Scientist: The target is a flowering-plant protein with a ribosomal protein/NADH dehydrogenase domain.

Its sequence, possibly just one domain, is: MAWRGQLSKNLKELRILLCQSSPSSSTTRTFIERSYKDLKTLNPKLPILIRECNGIEPQLWARYDFGVERGVRLEGLSEAQISKALEELGKVGASLKV

The starting minibinder, 89 residues long, is: MSEELLELLKNALERAIEWDATIALASPEKKIMVEFFKEDGEMMLAVYPFQMEDIASRKKPPYAHKEIGEKIKEEVEKKSGVKLVLEAN

The predicted pose of the binder on its target:
């Protein structure tokens, strides 16, 4: 089925970093606006944390078991590419399971 | 707290309400991060010490001193008109 429903099985936490006003965070903001509720509904136990800070580059961070983390820069990515980046972070989590 | 920061906090709070989301605003200048979220029908506020090098960090430090949190809560309530509950130790 859709990889979106599998995120909580592979991730312990998802963090989305962005600047509230910069053009470089525009597609990340749109991704959140269009995707957040569905991701929350499909993964009710997964903490999805949004962090705004003036002047930062947009970033997507995943936390896995044993304190392992991975970050992806989102600047320059389309909404679809951001969605693919999140899918890839989920694949990393599946490959890290022991 | 500056009027610019209060406006940013008000805007973050409004998004947290609109999206039913956990949203934080970090201020490196004030060395705080303010987080808004819903819990048990209440709009909650948590305040943490913050440094820019921690923007991506998985760790949340202990809550800021309660006096700091209460002051920020009052200022944001006044600016936004939204009742908040301080999450504290």
């Amino acid at each position: 089925m859709a990889w979106r429903g599998q995120l909580s099985k592979n991730l312990k936490e998802l963090r989305i970093l962005l600047c509230q006003s910069s053009p470089s965070s525009s597609t990340t903001r749109t991704f959140i606006e269009r995707s957040y509720k569905d991701l929350k509904t499909l993964n009710p136990k997964l903490p999805i944390l949004i962090r705004e800070c003036n002047g930062i580059e947009p970033q997507l961070w995943a936390r896995y078991d044993f304190g392992v983390e991975r970050g992806v820069r989102l600047e320059g990515l389309s909404e679809a590419q951001i969605s693919k980046a999140l899918e890839e972070l989920g694949k990393v989590g599946a490959s890290l399971k022991v | 707290m500056s009027e610019e920061l209060l406006e940013l906090l008000k805007n973050a709070l409004e998004r947290a309400i609109e999206w039913d989301a956990t949203i934080a605003l970090a201020s490196p200048e004030k060395k705080i991060m303010v987080e808004f979220f819903k819990e048990d029908g209440e709009m909650m506020l948590a305040v943490y010490p913050f440094q820019m090098e921690d923007i991506a960090s998985r760790k949340k430090p202990p809550y800021a001193h309660k006096e700091i949190g209460e002051k920020i809560k009052e200022e944001v309530e006044k600016k936004s008109g939204v009742k908040l509950v301080l999450e504290a130790n």

What is the site like?

Colleague: It spans target strands carrying Ile50, Arg51, Glu52, Trp61 and Arg63, a helix bearing Tyr36 and Lys37, and nearby loops. All structures and outcomes here are computed predictions, plausible but unverified by experiment.

Scientist: Binder Leu25 rests against target Glu52, and binder Ser57 has a backbone hydrogen bond with target Arg51. How does L25V+S57E affect binding strength?

Colleague: Predicted strength increases, making this the running best. Glu57 keeps the backbone bond, while Val25 only grazes target Gln20 and Glu52. A beta-branched valine may suit its strand, or glutamate the nearby arginine, but their effects can't be separated.

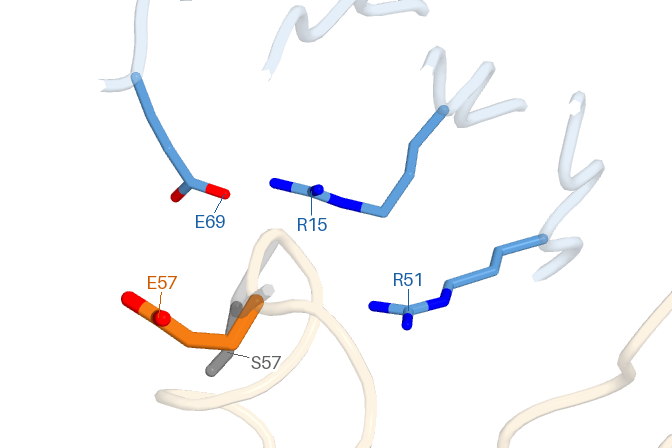
S57E near target Arg15, Arg51 and Glu69, with the old side chain gray, the new one orange and target residues blue. These views use one predicted model apiece and draw its polar contacts as dashes; only those that persist from model to model count as bonds in the text.

Scientist: Arg58, in a binder loop, lies against the similarly charged target Arg63. Is binding preserved with R58S?

Colleague: Preserved and improved, the predictions say, so it's carried forward. Ser58 hydrogen-bonds to target Glu13 and Arg63. A small, neutral side chain probably relieves repulsion and fits between these opposite charges.

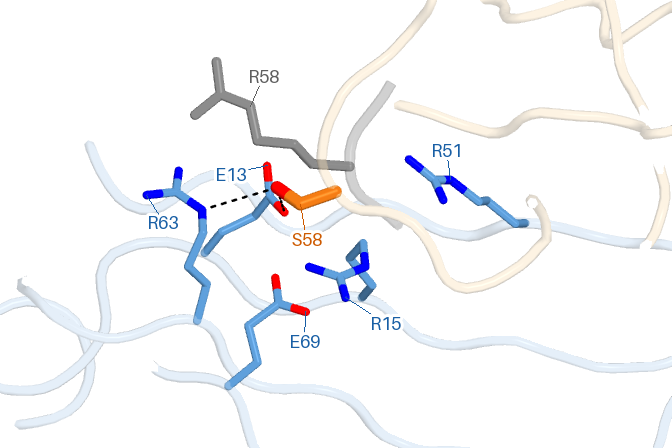
R58S among target Glu13, Arg63 and Glu69.

Scientist: Binder Ala21 touches target Tyr36, and binder Ala26 pairs its backbone with target Glu52 while contacting Cys53. With A21L+A26L, would the complex be more or less stable?

Colleague: Less stable, as modelled. The leucines retain those contacts, but binder Trp19 loses target Ile32, and binder Met52 gives way to Ile55 on target Cys53 and Ile56. The added bulk may shift how the binder sits.

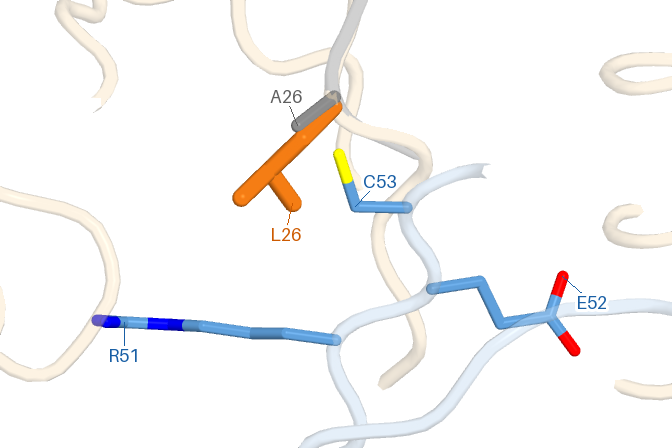
A26L beside target Arg51, Glu52 and Cys53.

Scientist: Leu8 on the binder's first helix meets target Gln20, and its loop residue Asp20 skims target Tyr36 and Lys40. If built, would L8Y+D20Y beat the running best?

Colleague: Probably not; it's predicted to fall far short. Tyr8 contacts target Gln20 and Asn54, with a backbone hydrogen bond to the former, and binder Asn11 also reaches Gln20. Tyr20 hardly meets the target. These contacts don't explain so large a drop.

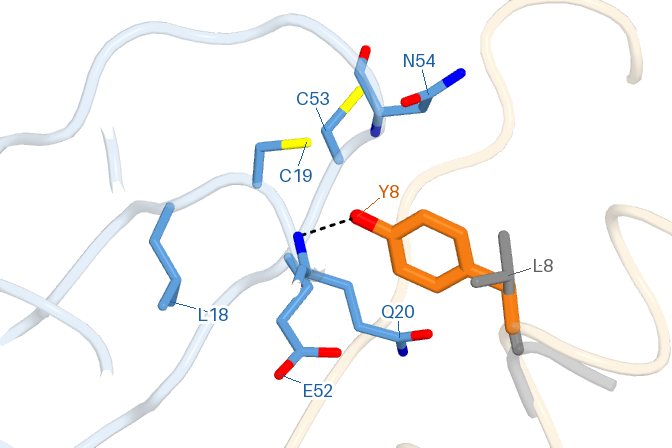
L8Y near target Gln20, Glu52 and Asn54.

Scientist: Binder Asp20 has only those glancing contacts, and binder loop residue Lys60 sits near the positive target Arg51. Does D20L+K60D improve binding, or is it a liability?

Colleague: It's a severe predicted liability. No reliable bound arrangement emerges, so there are no new contacts to interpret. Reversing a charge beside arginine sounds attractive, but either mutation could be responsible for the loss.

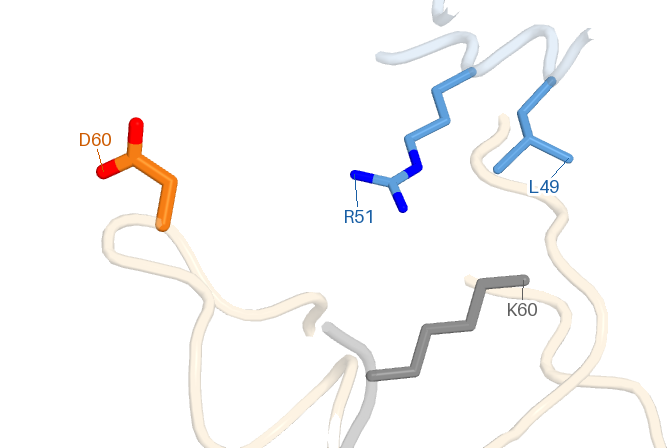
K60D laid onto the earlier design's pose, near target Leu49 and Arg51.

Scientist: Binder Ser58 bonds to target Glu13 and Arg63, while Asp20 remains at the binder's fringe. What does D20Q+S58D do to binding strength?

Colleague: Computed strength decreases. Gln20 just brushes target Tyr36. Asp58 forms a salt bridge with target Arg63 but also presses close to the negative Glu13, which may outweigh the attraction. The glutamine could contribute to the loss too.

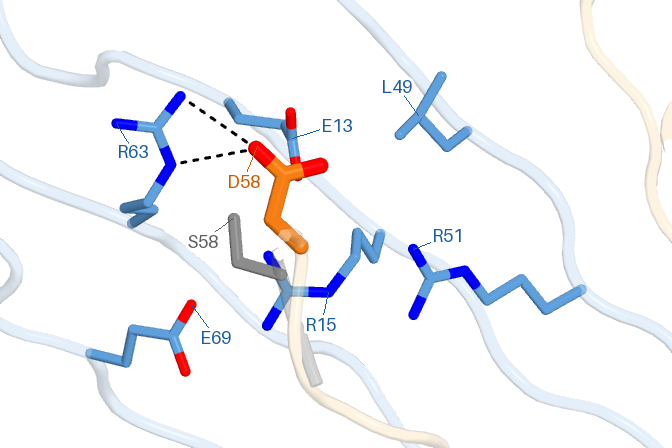
S58D with target Glu13, Arg15 and Arg63.

Scientist: Binder Leu8 leans on target Gln20, and binder Glu57 has the backbone bond to target Arg51. Does binding survive L8Q+E57S?

Colleague: Yes, it's predicted to be essentially preserved, and the running best stays. Binder Gln8 and Glu4 hydrogen-bond to target Asn54, and binder Ser58 switches to target Glu69. Ser57 keeps the backbone bond, which apparently doesn't need glutamate. Gains and losses may simply balance.

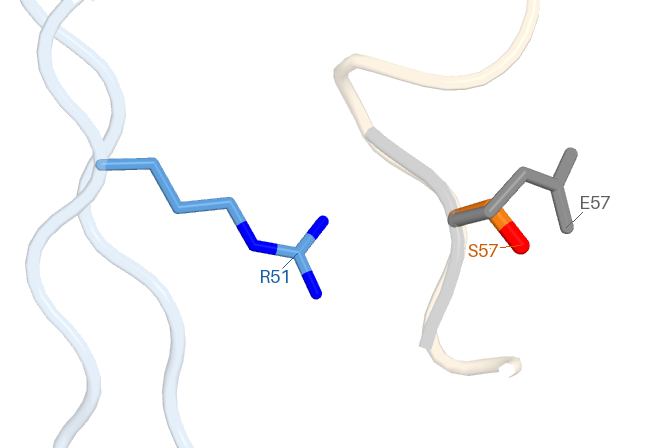
E57S next to target Arg51.

Scientist: D20G removes the binder side chain that skims target Tyr36 and Lys40. Would the complex gain or lose stability?

Colleague: It's modelled as about equally stable, so Asp20 stays. Gly20 still brushes target Tyr36, and the aspartate seems to contribute little. The earlier losses involving this position therefore probably come from the incoming side chains or their partner mutations.

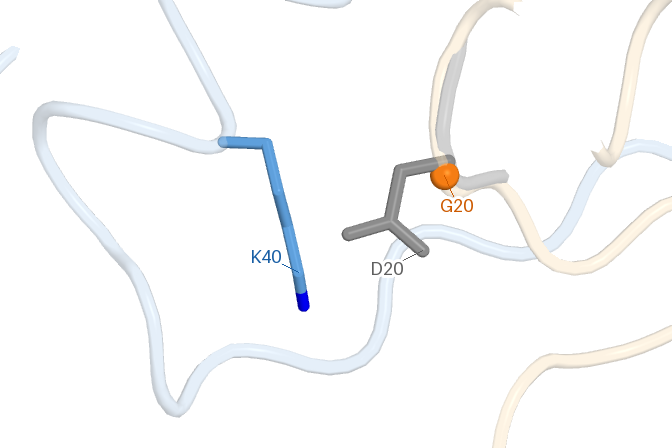
D20G near target Lys40.

Scientist: Binder Val25 lightly touches target Gln20 and Glu52, and binder Ser58 bonds to target Glu13 and Arg63. Would V25D+S58H bind better than the running best?

Colleague: Probably not; it's expected to fall short. Asp25 gains a hydrogen bond to target Gln20 but puts negative charge against Glu52. His58 lies on target Arg63 without serine's hydrogen bonds. Either the repulsion or the missing bonds could account for it.

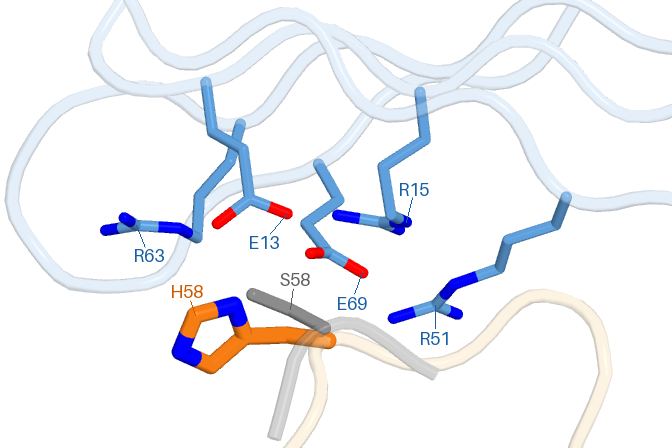
S58H among target Glu13, Arg63 and Glu69.

Scientist: Ala24 in the binder's first strand pairs with the backbone of target Ile50 and Glu52 and touches Arg51. Is A24S a help or a liability?

Colleague: Neither; it's predicted to be neutral and isn't kept. Ser24 loses the contact with target Arg51 but retains the pairing. The main chain seems to do most of the work here.

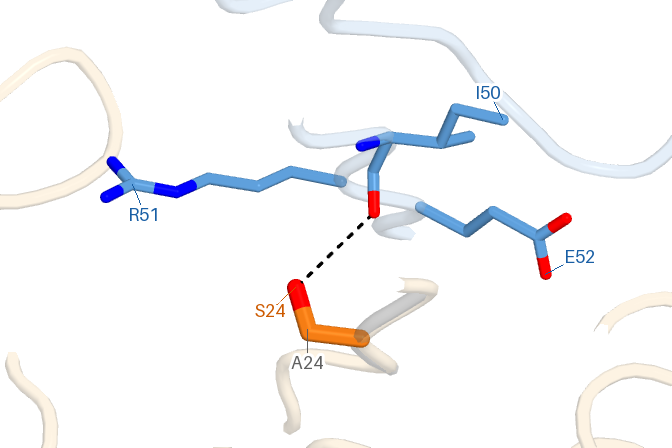
A24S opposite target Ile50, Arg51 and Glu52.

Scientist: Take that same Ala24 together with binder helix residue Ala12, which scarcely reaches target Glu52. What is the impact of A12H+A24H?

Colleague: Predicted binding strength is about unchanged, so both alanines remain. His12 hydrogen-bonds to target Glu52, while His24 keeps the pairing, touches target Leu49 and bonds to Arg51. However, target Glu52 loses its salt bridge with binder Arg15 and its contact with binder Ile23, perhaps cancelling the gains.

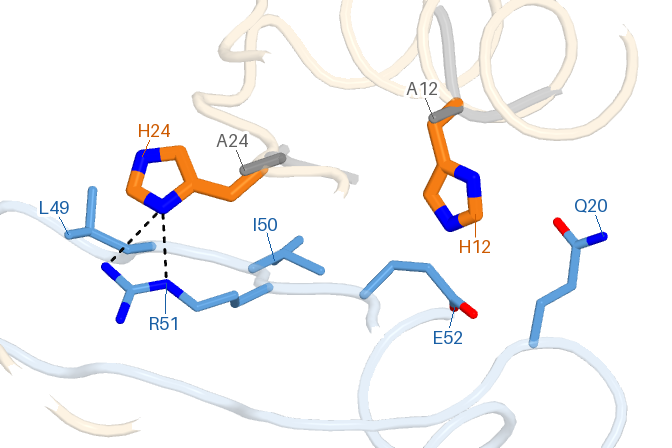
A12H+A24H with target Leu49, Arg51 and Glu52.

Scientist: Trp19 on the binder helix covers target Ile32, Glu33, Tyr36 and Ile50, and binder Glu57 has its backbone bond to target Arg51. Is binding preserved in W19L+E57S?

Colleague: Preserved and improved, by prediction, and this becomes the running best. Leu19 settles against target Tyr36 and Lys37, and binder Glu18 gains a backbone hydrogen bond with that lysine. Ser57 keeps its bond, binder Ile55 meets target Ile56, and binder Ser58 trades target Glu13 and Arg63 for Glu69. Leucine may fit the target helix more comfortably. E57S gives no gain alongside L8Q, which points toward W19L without isolating it.

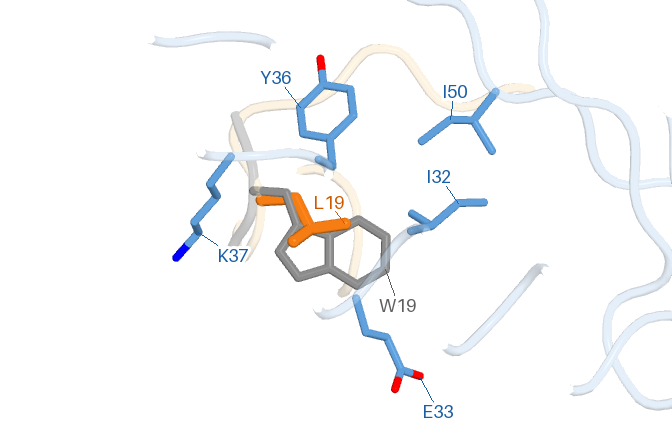
W19L against target Ile32, Glu33, Tyr36, Lys37 and Ile50.

Scientist: Binder strand residue Ile23 rests on target Ile50 and Glu52. In the binder loop, Ala56 touches target Trp61 and has a backbone bond with target Arg15. Would I23Q+A56D make the complex more or less stable?

Colleague: Far less stable in the prediction, and the binder can't be placed with any certainty. Both mutations put polar groups where nonpolar ones meet the target, so the cost of shedding their water is a plausible cause.

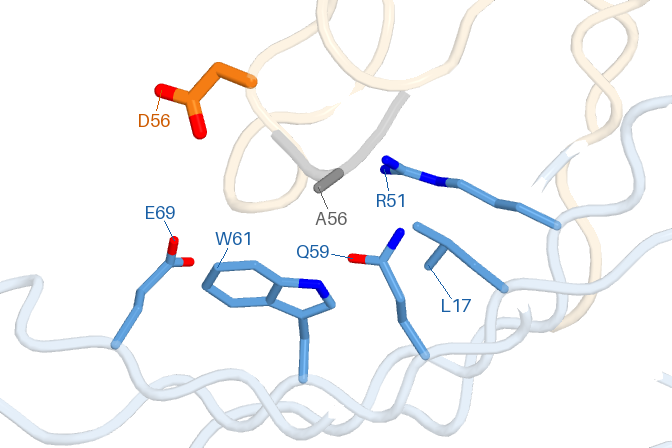
A56D laid onto the earlier design's pose, near target Leu17, Trp61 and Glu69.

Scientist: Binder Thr22 touches target Leu49 and pairs with the Ile50 backbone, while binder loop residue Asp54 grazes target Arg51. Would T22W+D54N outdo the running best?

Colleague: Probably not; their predicted binding is even, so it isn't adopted. Trp22 keeps threonine's contacts and adds target Pro47 and a backbone bond to Tyr36. Binder Asp20 gains a salt bridge to target Lys40, and Asn54 stays marginal. Why the additions bring no benefit is unclear.

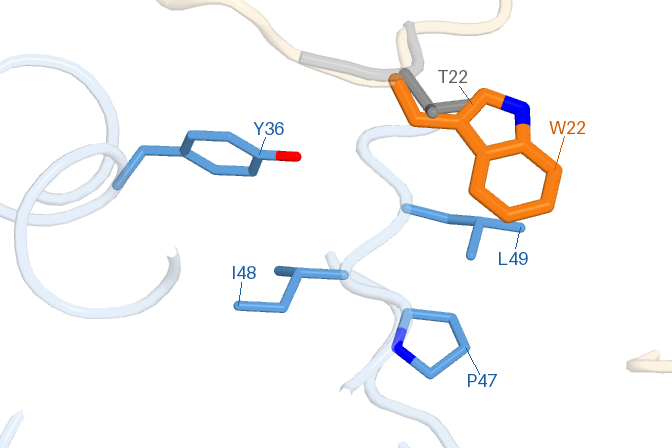
T22W beside target Tyr36, Pro47 and Leu49.

Scientist: With binder Asp54 hardly reaching target Arg51, does D54Y help binding or hurt it?

Colleague: Neither; the computed effect is neutral, and aspartate stays. Tyr54 gains a backbone hydrogen bond with target Arg51, but its ring seems to find nothing to rest against.

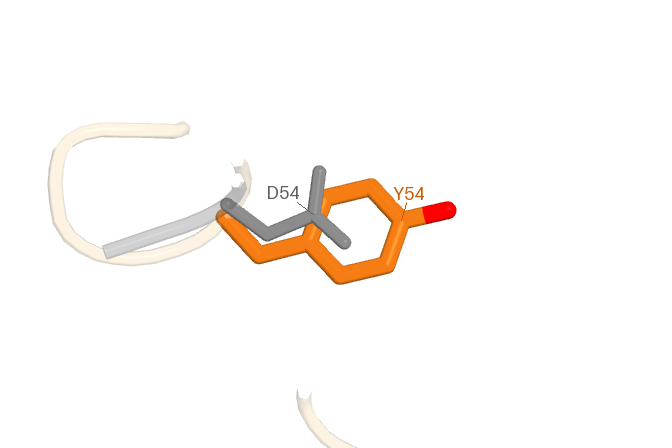
D54Y, with no target residue close enough to draw.

Scientist: Binder Ile55 contacts target Ile56 and has a backbone bond to Arg51, while binder Ser58 bonds to target Glu69. How does I55N+S58E change binding strength?

Colleague: It's predicted to decrease. Asn55 keeps the backbone bond and adds hydrogen bonding to target Arg51, but gives up Ile56. Glu58 lies against target Arg63 without bonding to Glu69. Losing the hydrophobic contact, the compact serine, or both probably explains it.

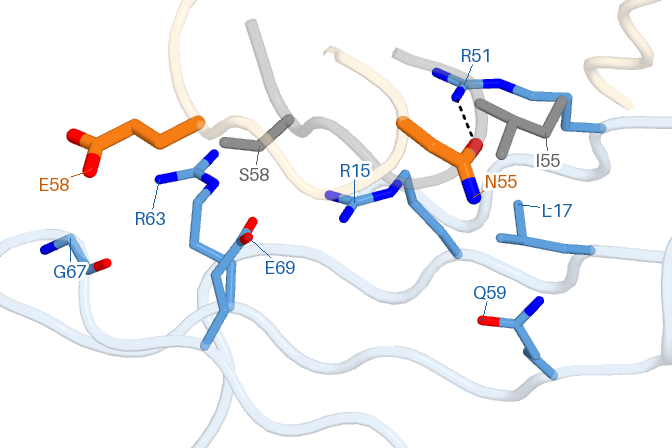
I55N+S58E near target Arg51, Arg63 and Glu69.

Scientist: Which design comes out best overall?

Colleague: The one carrying W19L+L25V+R58S, with position 57 back at its starting serine. It's predicted to bind far better than the start, with a confidently modelled interface.

Its sequence is: MSEELLELLKNALERAIELDATIAVASPEKKIMVEFFKEDGEMMLAVYPFQMEDIASSKKPPYAHKEIGEKIKEEVEKKSGVKLVLEAN

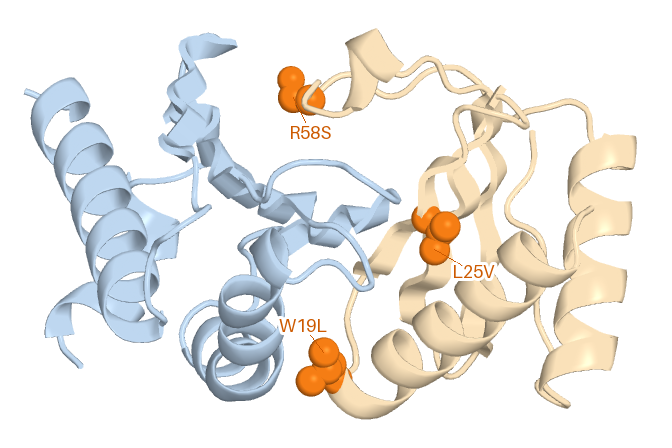
The whole final complex, with the target pale blue, the binder pale orange and side chains that differ from the start as orange spheres.

Scientist: So what does this target want from a binder?

Colleague: The predictions favor a strand whose backbone, at binder positions 22, 24 and 26, pairs with target Ile50 and Glu52. Along that strand they favor nonpolar Ile23 and a modest, uncharged Val25. Positions 22 and 24 accept larger side chains without evident gain. On the binder helix, the best design sets Leu19 against target Tyr36 and Lys37, Leu8 against target Gln20, and Arg15 in a salt bridge with target Glu52.

In the binder loop, they favor hydrophobic Ile55 on target Ile56, small Ala56 on target Trp61, and backbone bonds from positions 55 and 57 to target Arg51. The clearest preference is for a small, neutral serine over arginine at binder position 58, which faces mixed charges.

They disfavor variants with charged or bulky residues at binder position 58, polar replacements at 23, 55 or 56, aspartate at 25 or 60, or extra bulk at 8, 20, 21 and 26. Most of those warnings come from paired mutations, so individual blame is uncertain. Extra contacts alone are no sign of better predicted binding.